# Nanobody replacements at the interface with a UPF0250 protein

The starting design is a 116-residue nanobody directed at UPF0250 protein COB33_01875 from a Thiotrichaceae bacterium. All structures and effects described here are computed, and none rests on binding measurements.

Target sequence: MSGDKTETLLAFPCEFPIKAIGKQRDDLDAIVFSIVLKHVPGLSEGAVRSRPSSKGNYCSITVTFTAISQAQIEAIYHDFKDCEHITMTL

Starting nanobody, numbered sequentially rather than by an antibody scheme: EVQLQASGGGLVQAGGSLRLSCAASRSYSSYGKMGWYRQAPGKQRELVASITSFGFTDYPDSVKGRFAISRDNAENTVYLQMNSLKPEDTAVYYCNTILDDGEQFWGQGTQVTVSS

Modelled complex:
């Protein structure tokens, strides 16, 4: 279908709610925030929401930011994959 | 509750192609990520392809360049195009979805058999 990129549903800039999921721990929101902040200067702590999974074994962290490119989002996904405390990304 | 219906498996000669489909009971706008896994007899289930609701994809090296995942939001369906098939691709293929709270749902498998 295409070269380096598969179909994307986004027109930039856009508000993007990136999600990271890991085992429940007190500081997962801080860990996720610090990763996203590296790629989104000026990110507010108010952009972060934390929610336990329905069974309580996992925690879902959503960070909503203005994304300016597909490459920015992919860089964040890459850093999430390298984080031992993050088991799934959305 | 999300229900997933996988189809499109079958018998194919090596070098051939197959296209798998997985229809979801709900719109993809409520799902975070969909994927395809496979399990050969005596082996562990392994990821084959995943695609987020925003279109970001991931593949293991074993299928990269041969398999392509795509989605059709109007049909609530995700597809796996499998090209240049090899006998080692023989497996039961399962689709899954991961919701925005981390819950996972699995479809029933579809058998893919690649003959030499």
């Amino acid at each position: 279908m295409s070269g380096d990129k598969t179909e994307t549903l986004l027109a930039f800039p856009c508000e993007f709610p990136i999600k990271a999921i890991g085992k429940q721990r007190d500081d997962l929101d801080a860990i996720v925030f610090s990763i996203v902040l590296k790629h989104v200067p000026g990110l507010s702590e108010g952009a972060v929401r934390s929610r336990p999974s329905s069974k309580g074994n996992y925690c879902s962290i959503t960070v909503t930011f203005t994304a300016i490119s597909q490459a920015q989002i992919e860089a964040i996904y890459h850093d999430f994959k390298d984080c031992e405390h993050i088991t799934m990304t959305l | 509750e999300v229900q997933l219906q996988a189809s499109g498996g079958g018998l194919v000669q090596a070098g051939g192609s197959l296209r798998l489909s997985c229809a979801a009971s709900r719109s993809y706008s409520s799902y975070g990520k969909m994927g395809w896994y496979r399990q050969a007899p005596g082996k562990q289930r392994e990821l084959v392809a995943s695609i987020t609701s925003f279109g970001f994809t991931d593949y293991p090296d074993s299928v990269k360049g041969r398999f392509a995942i795509s989605r059709d939001n109007a049909e609530n369906t995700v597809y796996l195009q499998m090209n240049s098939l090899k006998p080692e691709d023989t497996a039961v293929y399962y689709c899954n979805t991961i919701l925005d709270d981390g819950e996972q749902f699995w479809g029933q498998g579809t058998q893919v058999t690649v003959s030499s």

In the binder's CDR2, Phe54 rests on target Leu10, Phe16 and Pro17. Its neighbour Phe56 lies against target Leu10, Phe16 and the helix residues Gln70, Ile73, Glu74 and Tyr77, while Asp58 forms a salt bridge with target Lys81. In CDR1, Lys33 hydrogen-bonds to the backbone of target Thr89. In CDR3, Ile98 contacts target Met88 and Leu90, and Asp100 meets target Lys19 and Ser60. All replacements are in the binder.

## CDR2 and CDR3 against the target's helix and strands

Incorporating p.Phe56Gln, p.Asp58His and p.Glu103Leu is predicted to reduce affinity. The candidate has no reliable pose, so its contacts are unknown. It gives up the ring against the target helix and the acid paired with target Lys81, and either loss could matter.

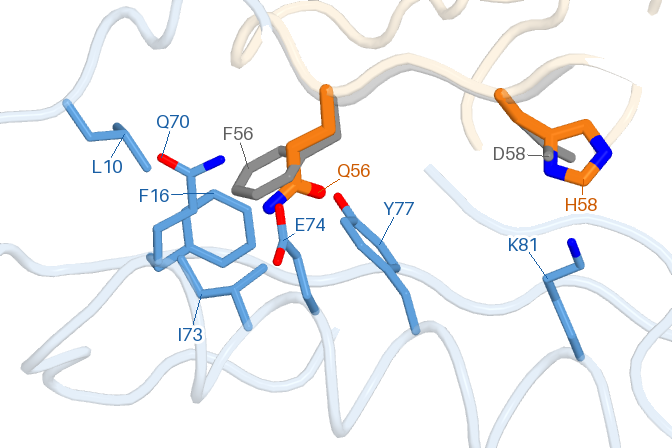
The replacements p.Phe56Gln and p.Asp58His are laid onto the earlier pose near target Phe16, Tyr77 and Lys81, with old side chains gray, new ones orange and target residues blue. Each close-up shows one of several predicted models, with close polar atoms joined by dashes; the text follows the consensus of the predictions, so the two can differ.

When p.Phe54Gly, p.Asp100Glu and p.Gly102Ile enter the starting design, predicted binding improves. The pose shifts: the Gly54 backbone hydrogen-bonds to target Gln70 and Tyr77, while binder Phe56 loses several contacts. The longer Glu100 forms salt bridges with target Lys19 and Arg51, and Ile102 covers target Ile21 and Tyr58. All three are carried forward, with the credit unassigned.

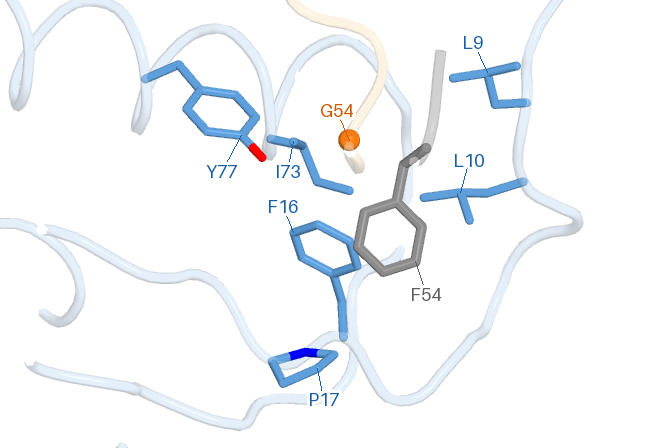
The replacement p.Phe54Gly is shown with target Leu10, Phe16, Pro17 and Tyr77.

In essence, p.Asp58Glu, p.Tyr59Phe and p.Ile102Gly leave predicted binding about where it was, and are not kept. Glu58 preserves the salt bridge to target Lys81, and position 59 stays out of contact. The Ile102 packing disappears, but binder Phe56 regains contacts in a shifted pose, which may compensate.

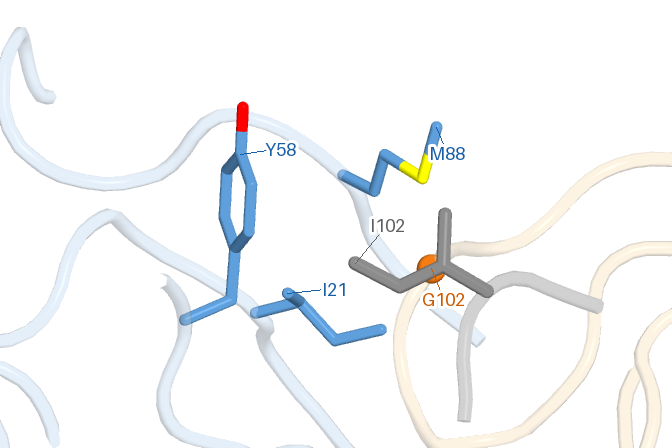
The replacement p.Ile102Gly is shown with target Ile21, Tyr58 and Met88.

For p.Tyr31Phe, p.Glu100Asp and p.Ile102Gly, the computed result is near parity with the best design so far, which stands. Asp100 pairs with target Lys19 but not Arg51, Phe31 has no lasting contact, and binder Phe56 again recovers packing. Undoing both CDR3 replacements at little cost suggests that Gly54 contributed much of the earlier gain.

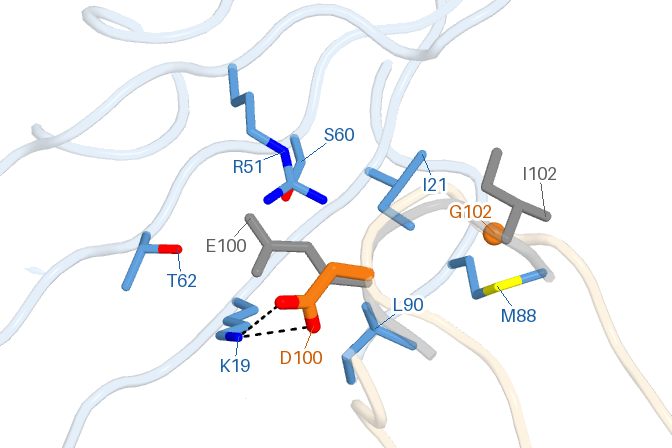
The replacements p.Glu100Asp and p.Ile102Gly are shown with target Lys19, Ile21, Arg51 and Met88.

## CDR1, CDR3 and the surroundings of target Leu90

Adding p.Ser30Glu and p.Tyr31Glu is expected to raise affinity, and both are retained. Glu30 makes no steady contact, and Glu31 only grazes target Lys19, Arg51 and Leu90, so longer-range attraction to the basic pair is a possible cause. The pose also moves, returning binder Phe56 to target Phe16, Gln70 and Ile73.

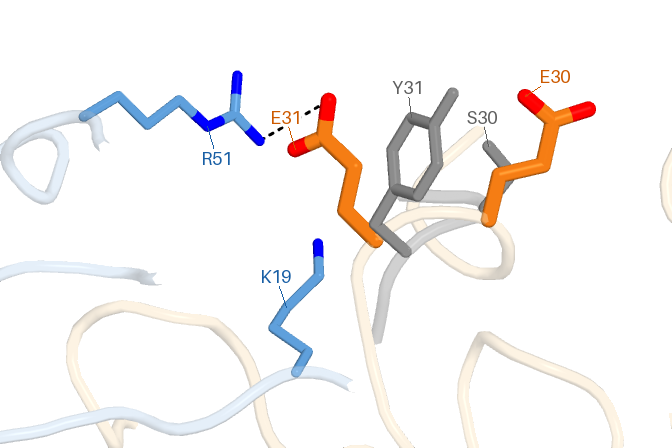
The replacements p.Tyr31Glu and p.Ser30Glu are shown with target Lys19 and Arg51, with the old binder laid onto the new pose.

With p.Thr52Ile and p.Leu99Lys in the best design so far, predicted binding declines sharply and no dependable pose emerges. Thr52 had rested on target Leu90, which Leu99 only brushed. Isoleucine may crowd that spot, or lysine may be unwelcome facing a basic surface.

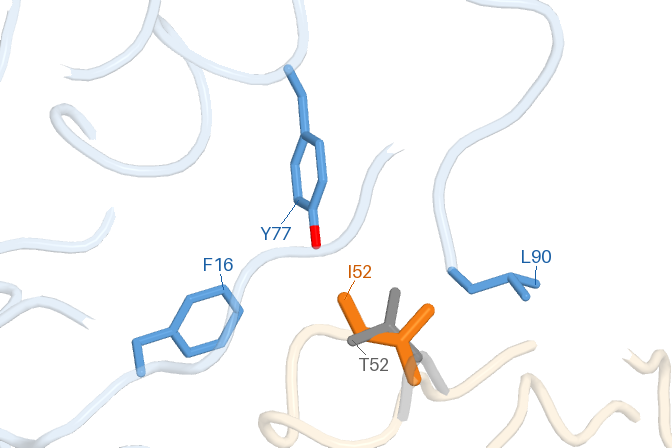
The replacement p.Thr52Ile is shown with target Phe16, Tyr77 and Leu90.

Together, p.Phe56Leu and p.Glu100Asp push predicted binding steeply downward, again without a trustworthy pose. Phe56 had spanned target Phe16 and the helix, and Glu100 had paired with target Lys19 and Arg51. Because Asp100 was tolerated earlier, the lost ring is the likelier cause.

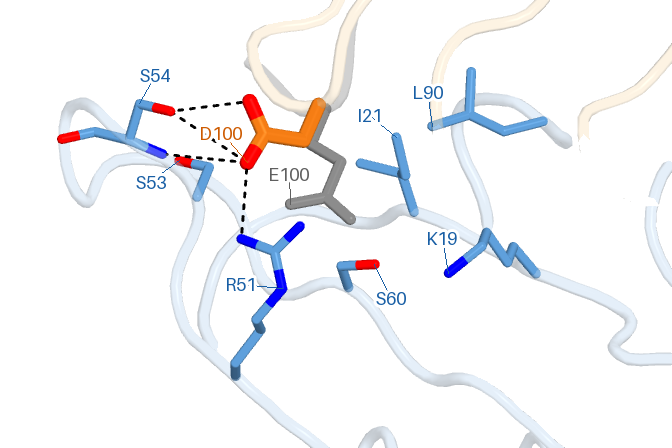
The replacement p.Glu100Asp is shown with target Lys19, Arg51 and Ser60.

The candidate with p.Ser29Ala and p.Leu99Asp gives a predicted gain and becomes the best design so far. Position 29 stays off the target, and Asp99, like the leucine, only skims target Leu90. Nearby, binder Asp101 gains hydrogen bonds to target Ser53 and the backbone of target Lys55, so the benefit may be indirect.

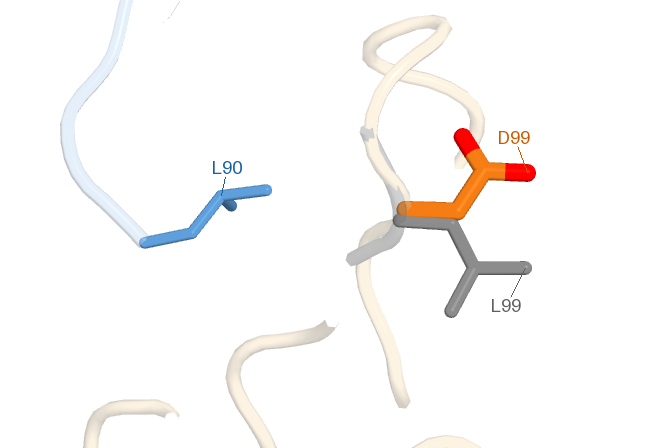
The replacement p.Leu99Asp is shown with target Leu90.

Incorporating p.Gly32Ile and p.Asp101Asn is predicted to cut affinity greatly. Ile32 adds packing on target Ile21, Met88 and Leu90, but the pose shifts and binder Lys33 loses its bond to target Thr89. Asn101 keeps the hydrogen bonds but lacks a charge beside target Lys55. Crowding or the lost charge could be responsible.

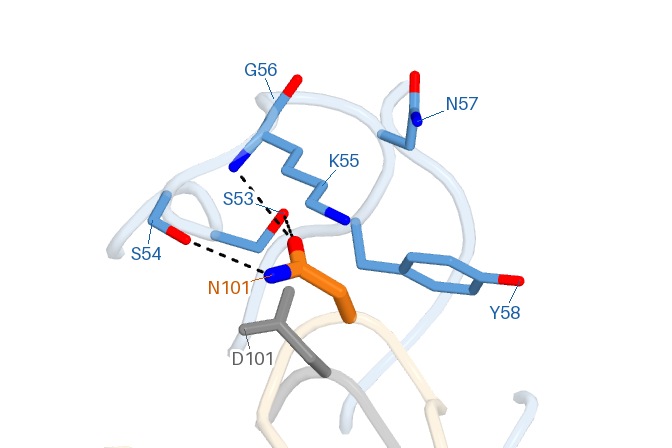
The replacement p.Asp101Asn is shown with target Ser53, Ser54 and Lys55.

## CDR2 near target Phe16 and Pro17

When p.Gly54Ser and p.Ile102Val are introduced, modelled binding declines. Glycine had only light contact here, whereas serine sits on target Phe16 and Pro17 and bonds to the latter's backbone. The shorter Val102 loses target Ile21. Since Gly102 was tolerated earlier, the serine may be the costlier change despite its added contacts.

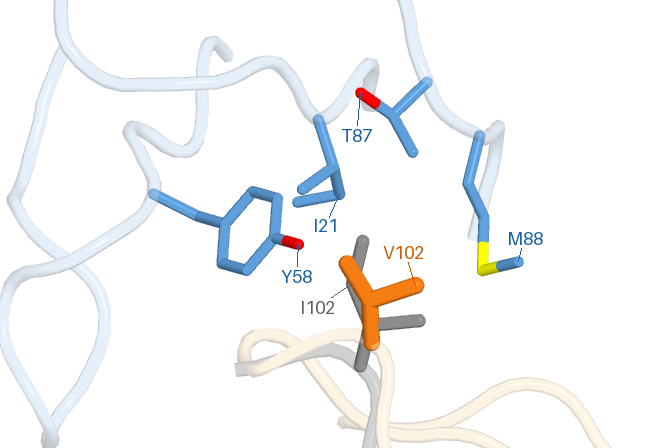
The replacement p.Ile102Val is shown with target Ile21, Tyr58, Thr87 and Met88.

The pair p.Gly54Phe and p.Thr57Glu drives predicted binding far lower. The restored ring contacts target Phe16 and Pro17, but Glu57 gives up most of threonine's packing on target Leu9. Binder Glu100 also loses packing on target Ile21 and Ser60, suggesting a disturbance that extends beyond CDR2.

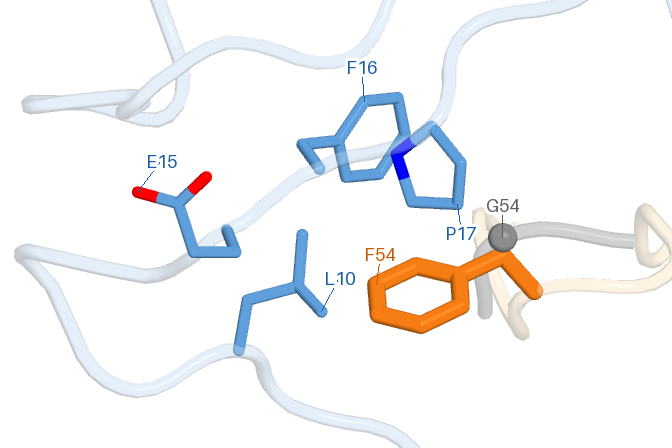
The replacement p.Gly54Phe is shown with target Leu10, Phe16 and Pro17.

For p.Met34Gln and p.Gly55Ser, the computed result is a gain over the best design so far, and both are carried forward. Position 34 has no steady contact before or after, and binder Ser55 lies only loosely against target Leu9 and Leu10, much as glycine did. The contacts do not explain the improvement.

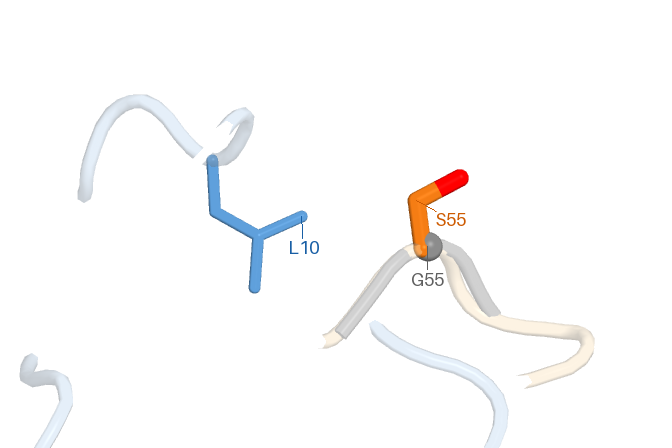
The replacement p.Gly55Ser is shown with target Leu10.

Introducing p.Ile51Phe and p.Phe56Leu is expected to weaken binding substantially. Phe51 loses a marginal contact with target Leu9. Leu56 leaves target Phe16 and the helix and merely grazes target Leu10. The pose shifts, and binder Glu100 parts from target Lys19. Leucine appears unable to replace the broad ring, though Phe51 may contribute.

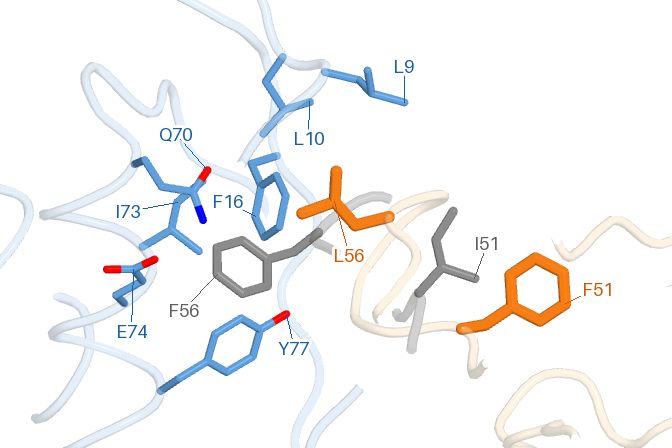
The replacements p.Phe56Leu and p.Ile51Phe are shown with target Leu9, Leu10, Phe16, Ile73 and Tyr77.

## The basic patch, the Ser53–Lys55 loop and the adjoining strands

When p.Glu31Tyr and p.Ile102Val enter the best design so far, predicted binding falls markedly. Tyr31 removes an acid near target Lys19 and Arg51, and Val102 loses target Tyr58 and Thr87. Binder Phe56 leaves target Phe16, Gln70 and Ile73, reversing the shift seen when Glu31 arrived and hinting that this acid helps set the pose.

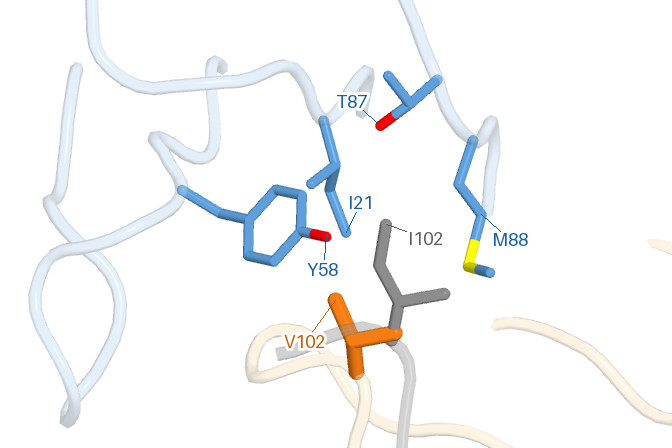
The replacement p.Ile102Val is shown with target Ile21, Tyr58, Thr87 and Met88.

Combined, p.Gly54Ser and p.Asp101Thr send predicted binding sharply down. Binder Ser54 again bonds to the backbone of target Pro17. Thr101 still touches target Lys55 but loses the aspartate's hydrogen bonds to that loop, and binder Glu100 loses both salt bridges. Asp101 may help hold CDR3 in place.

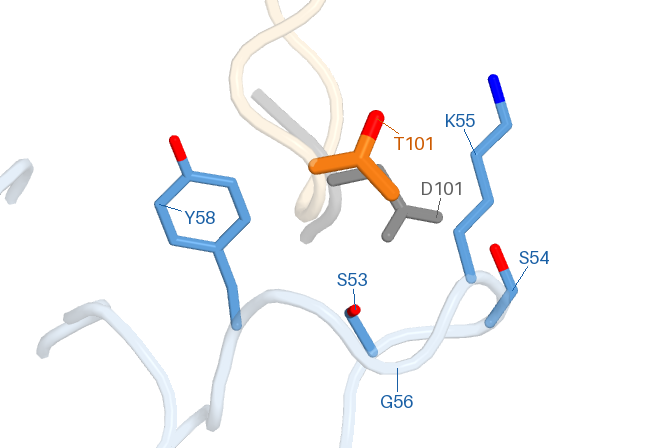
The replacement p.Asp101Thr is shown with target Ser53, Ser54 and Lys55.

The candidate with p.Asp101Gln and p.Glu103Tyr shows a large predicted loss. Gln101 only rests on target Ser53, without the former hydrogen bonds, and Tyr103 exchanges a salt bridge with target Lys55 for a hydrogen bond. Removing two acids beside a lysine plausibly explains the result.

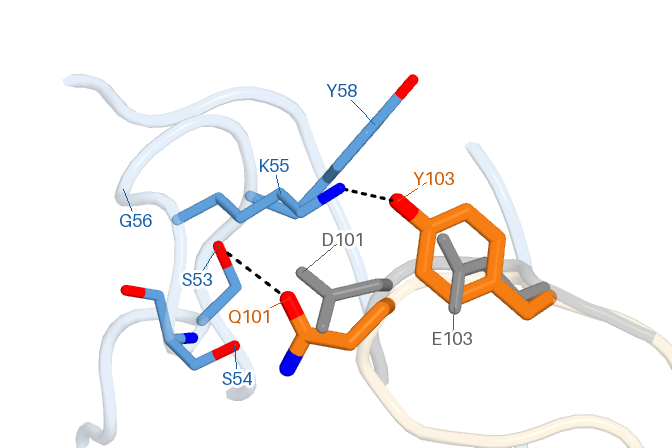
The replacements p.Asp101Gln and p.Glu103Tyr are shown with target Ser53, Ser54 and Lys55.

Incorporating p.Ser53Ala, p.Ile98Val and p.Glu100Asp is predicted to reduce affinity. Ala53 lacks the hydroxyl that bonded to the backbone of target Leu90, and Val98 holds target Met88 but no longer reaches Leu90. Asp100 keeps target Arg51 but trades Lys19 for target Ser53 and Ser54. Any of these losses could contribute.

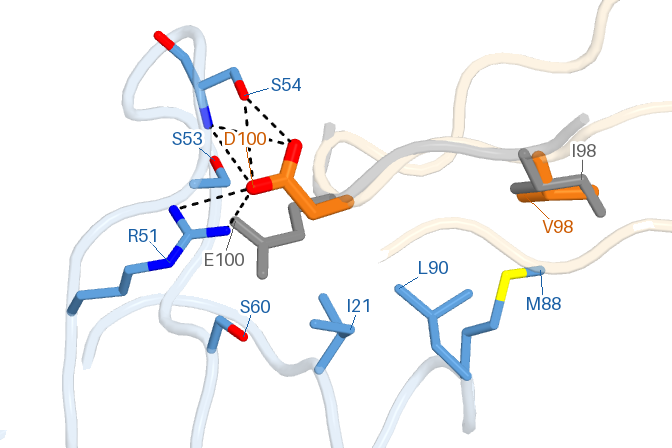
The replacements p.Glu100Asp and p.Ile98Val are shown with target Arg51, Ser54, Met88 and Leu90.

With p.Gly54His and p.Ile98Val, modelled binding drops steeply. His54 presses on target Pro17, and Val98 again falls short of target Leu90. The pose shifts, breaking the bond from binder Ser53 to target Leu90 and the packing of binder Thr57 on target Leu9. This is consistent with bulk at position 54 displacing CDR2.

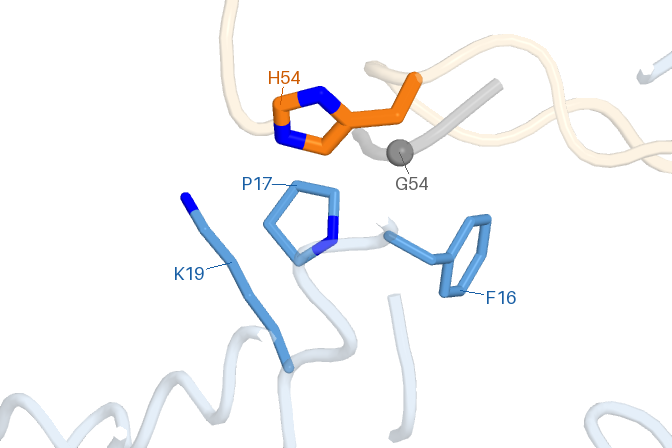
The replacement p.Gly54His is shown with target Phe16, Pro17 and Lys19.

## What the target asks of a binder

The best design overall carries p.Ser29Ala, p.Ser30Glu, p.Tyr31Glu, p.Met34Gln, p.Phe54Gly, p.Gly55Ser, p.Leu99Asp, p.Asp100Glu and p.Gly102Ile. Its predicted binding is far better than that of the start, and its interface is modelled with confidence.

Final sequence: EVQLQASGGGLVQAGGSLRLSCAASRSYAEEGKQGWYRQAPGKQRELVASITSGSFTDYPDSVKGRFAISRDNAENTVYLQMNSLKPEDTAVYYCNTIDEDIEQFWGQGTQVTVSS

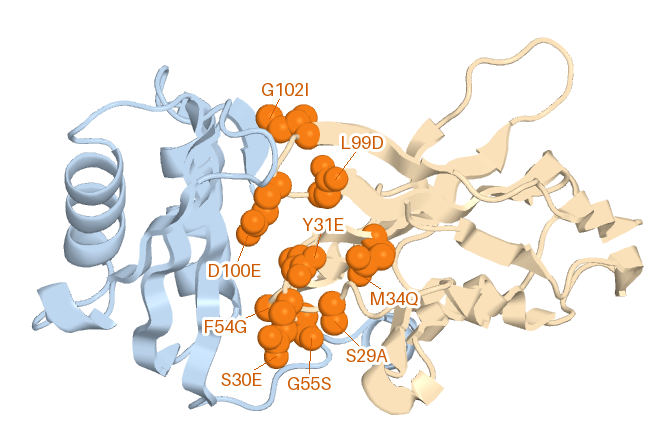
The final complex is shown with the target pale blue, the binder pale orange and side chains that differ from the start as orange spheres.

Because every candidate combines replacements, preferences at single positions remain inferences. In CDR2, the predictions favor phenylalanine at binder position 56, spanning target Phe16 and the helix, with glycine at 54. Around target Leu90, they favor keeping binder Lys33, Thr52, Ser53 and the full length of Ile98.

In CDR3, they favor acids: Glu100 for target Lys19 and Arg51, Asp101 for the target's Ser53–Lys55 loop, and Glu103 for target Lys55. Acids at binder positions 30, 31 and 99 accompany gains despite little direct contact. Binder Ile102 covers target Ile21, Tyr58, Thr87 and Met88, although glycine was tolerated there in earlier designs.

The predictions argue against leucine or glutamine at binder position 56, a side chain at 54, bulk at 32, lysine at 99, valine at 98 or 102, and neutral residues at 101. On this target, an added local contact often comes with the loss of established ones elsewhere.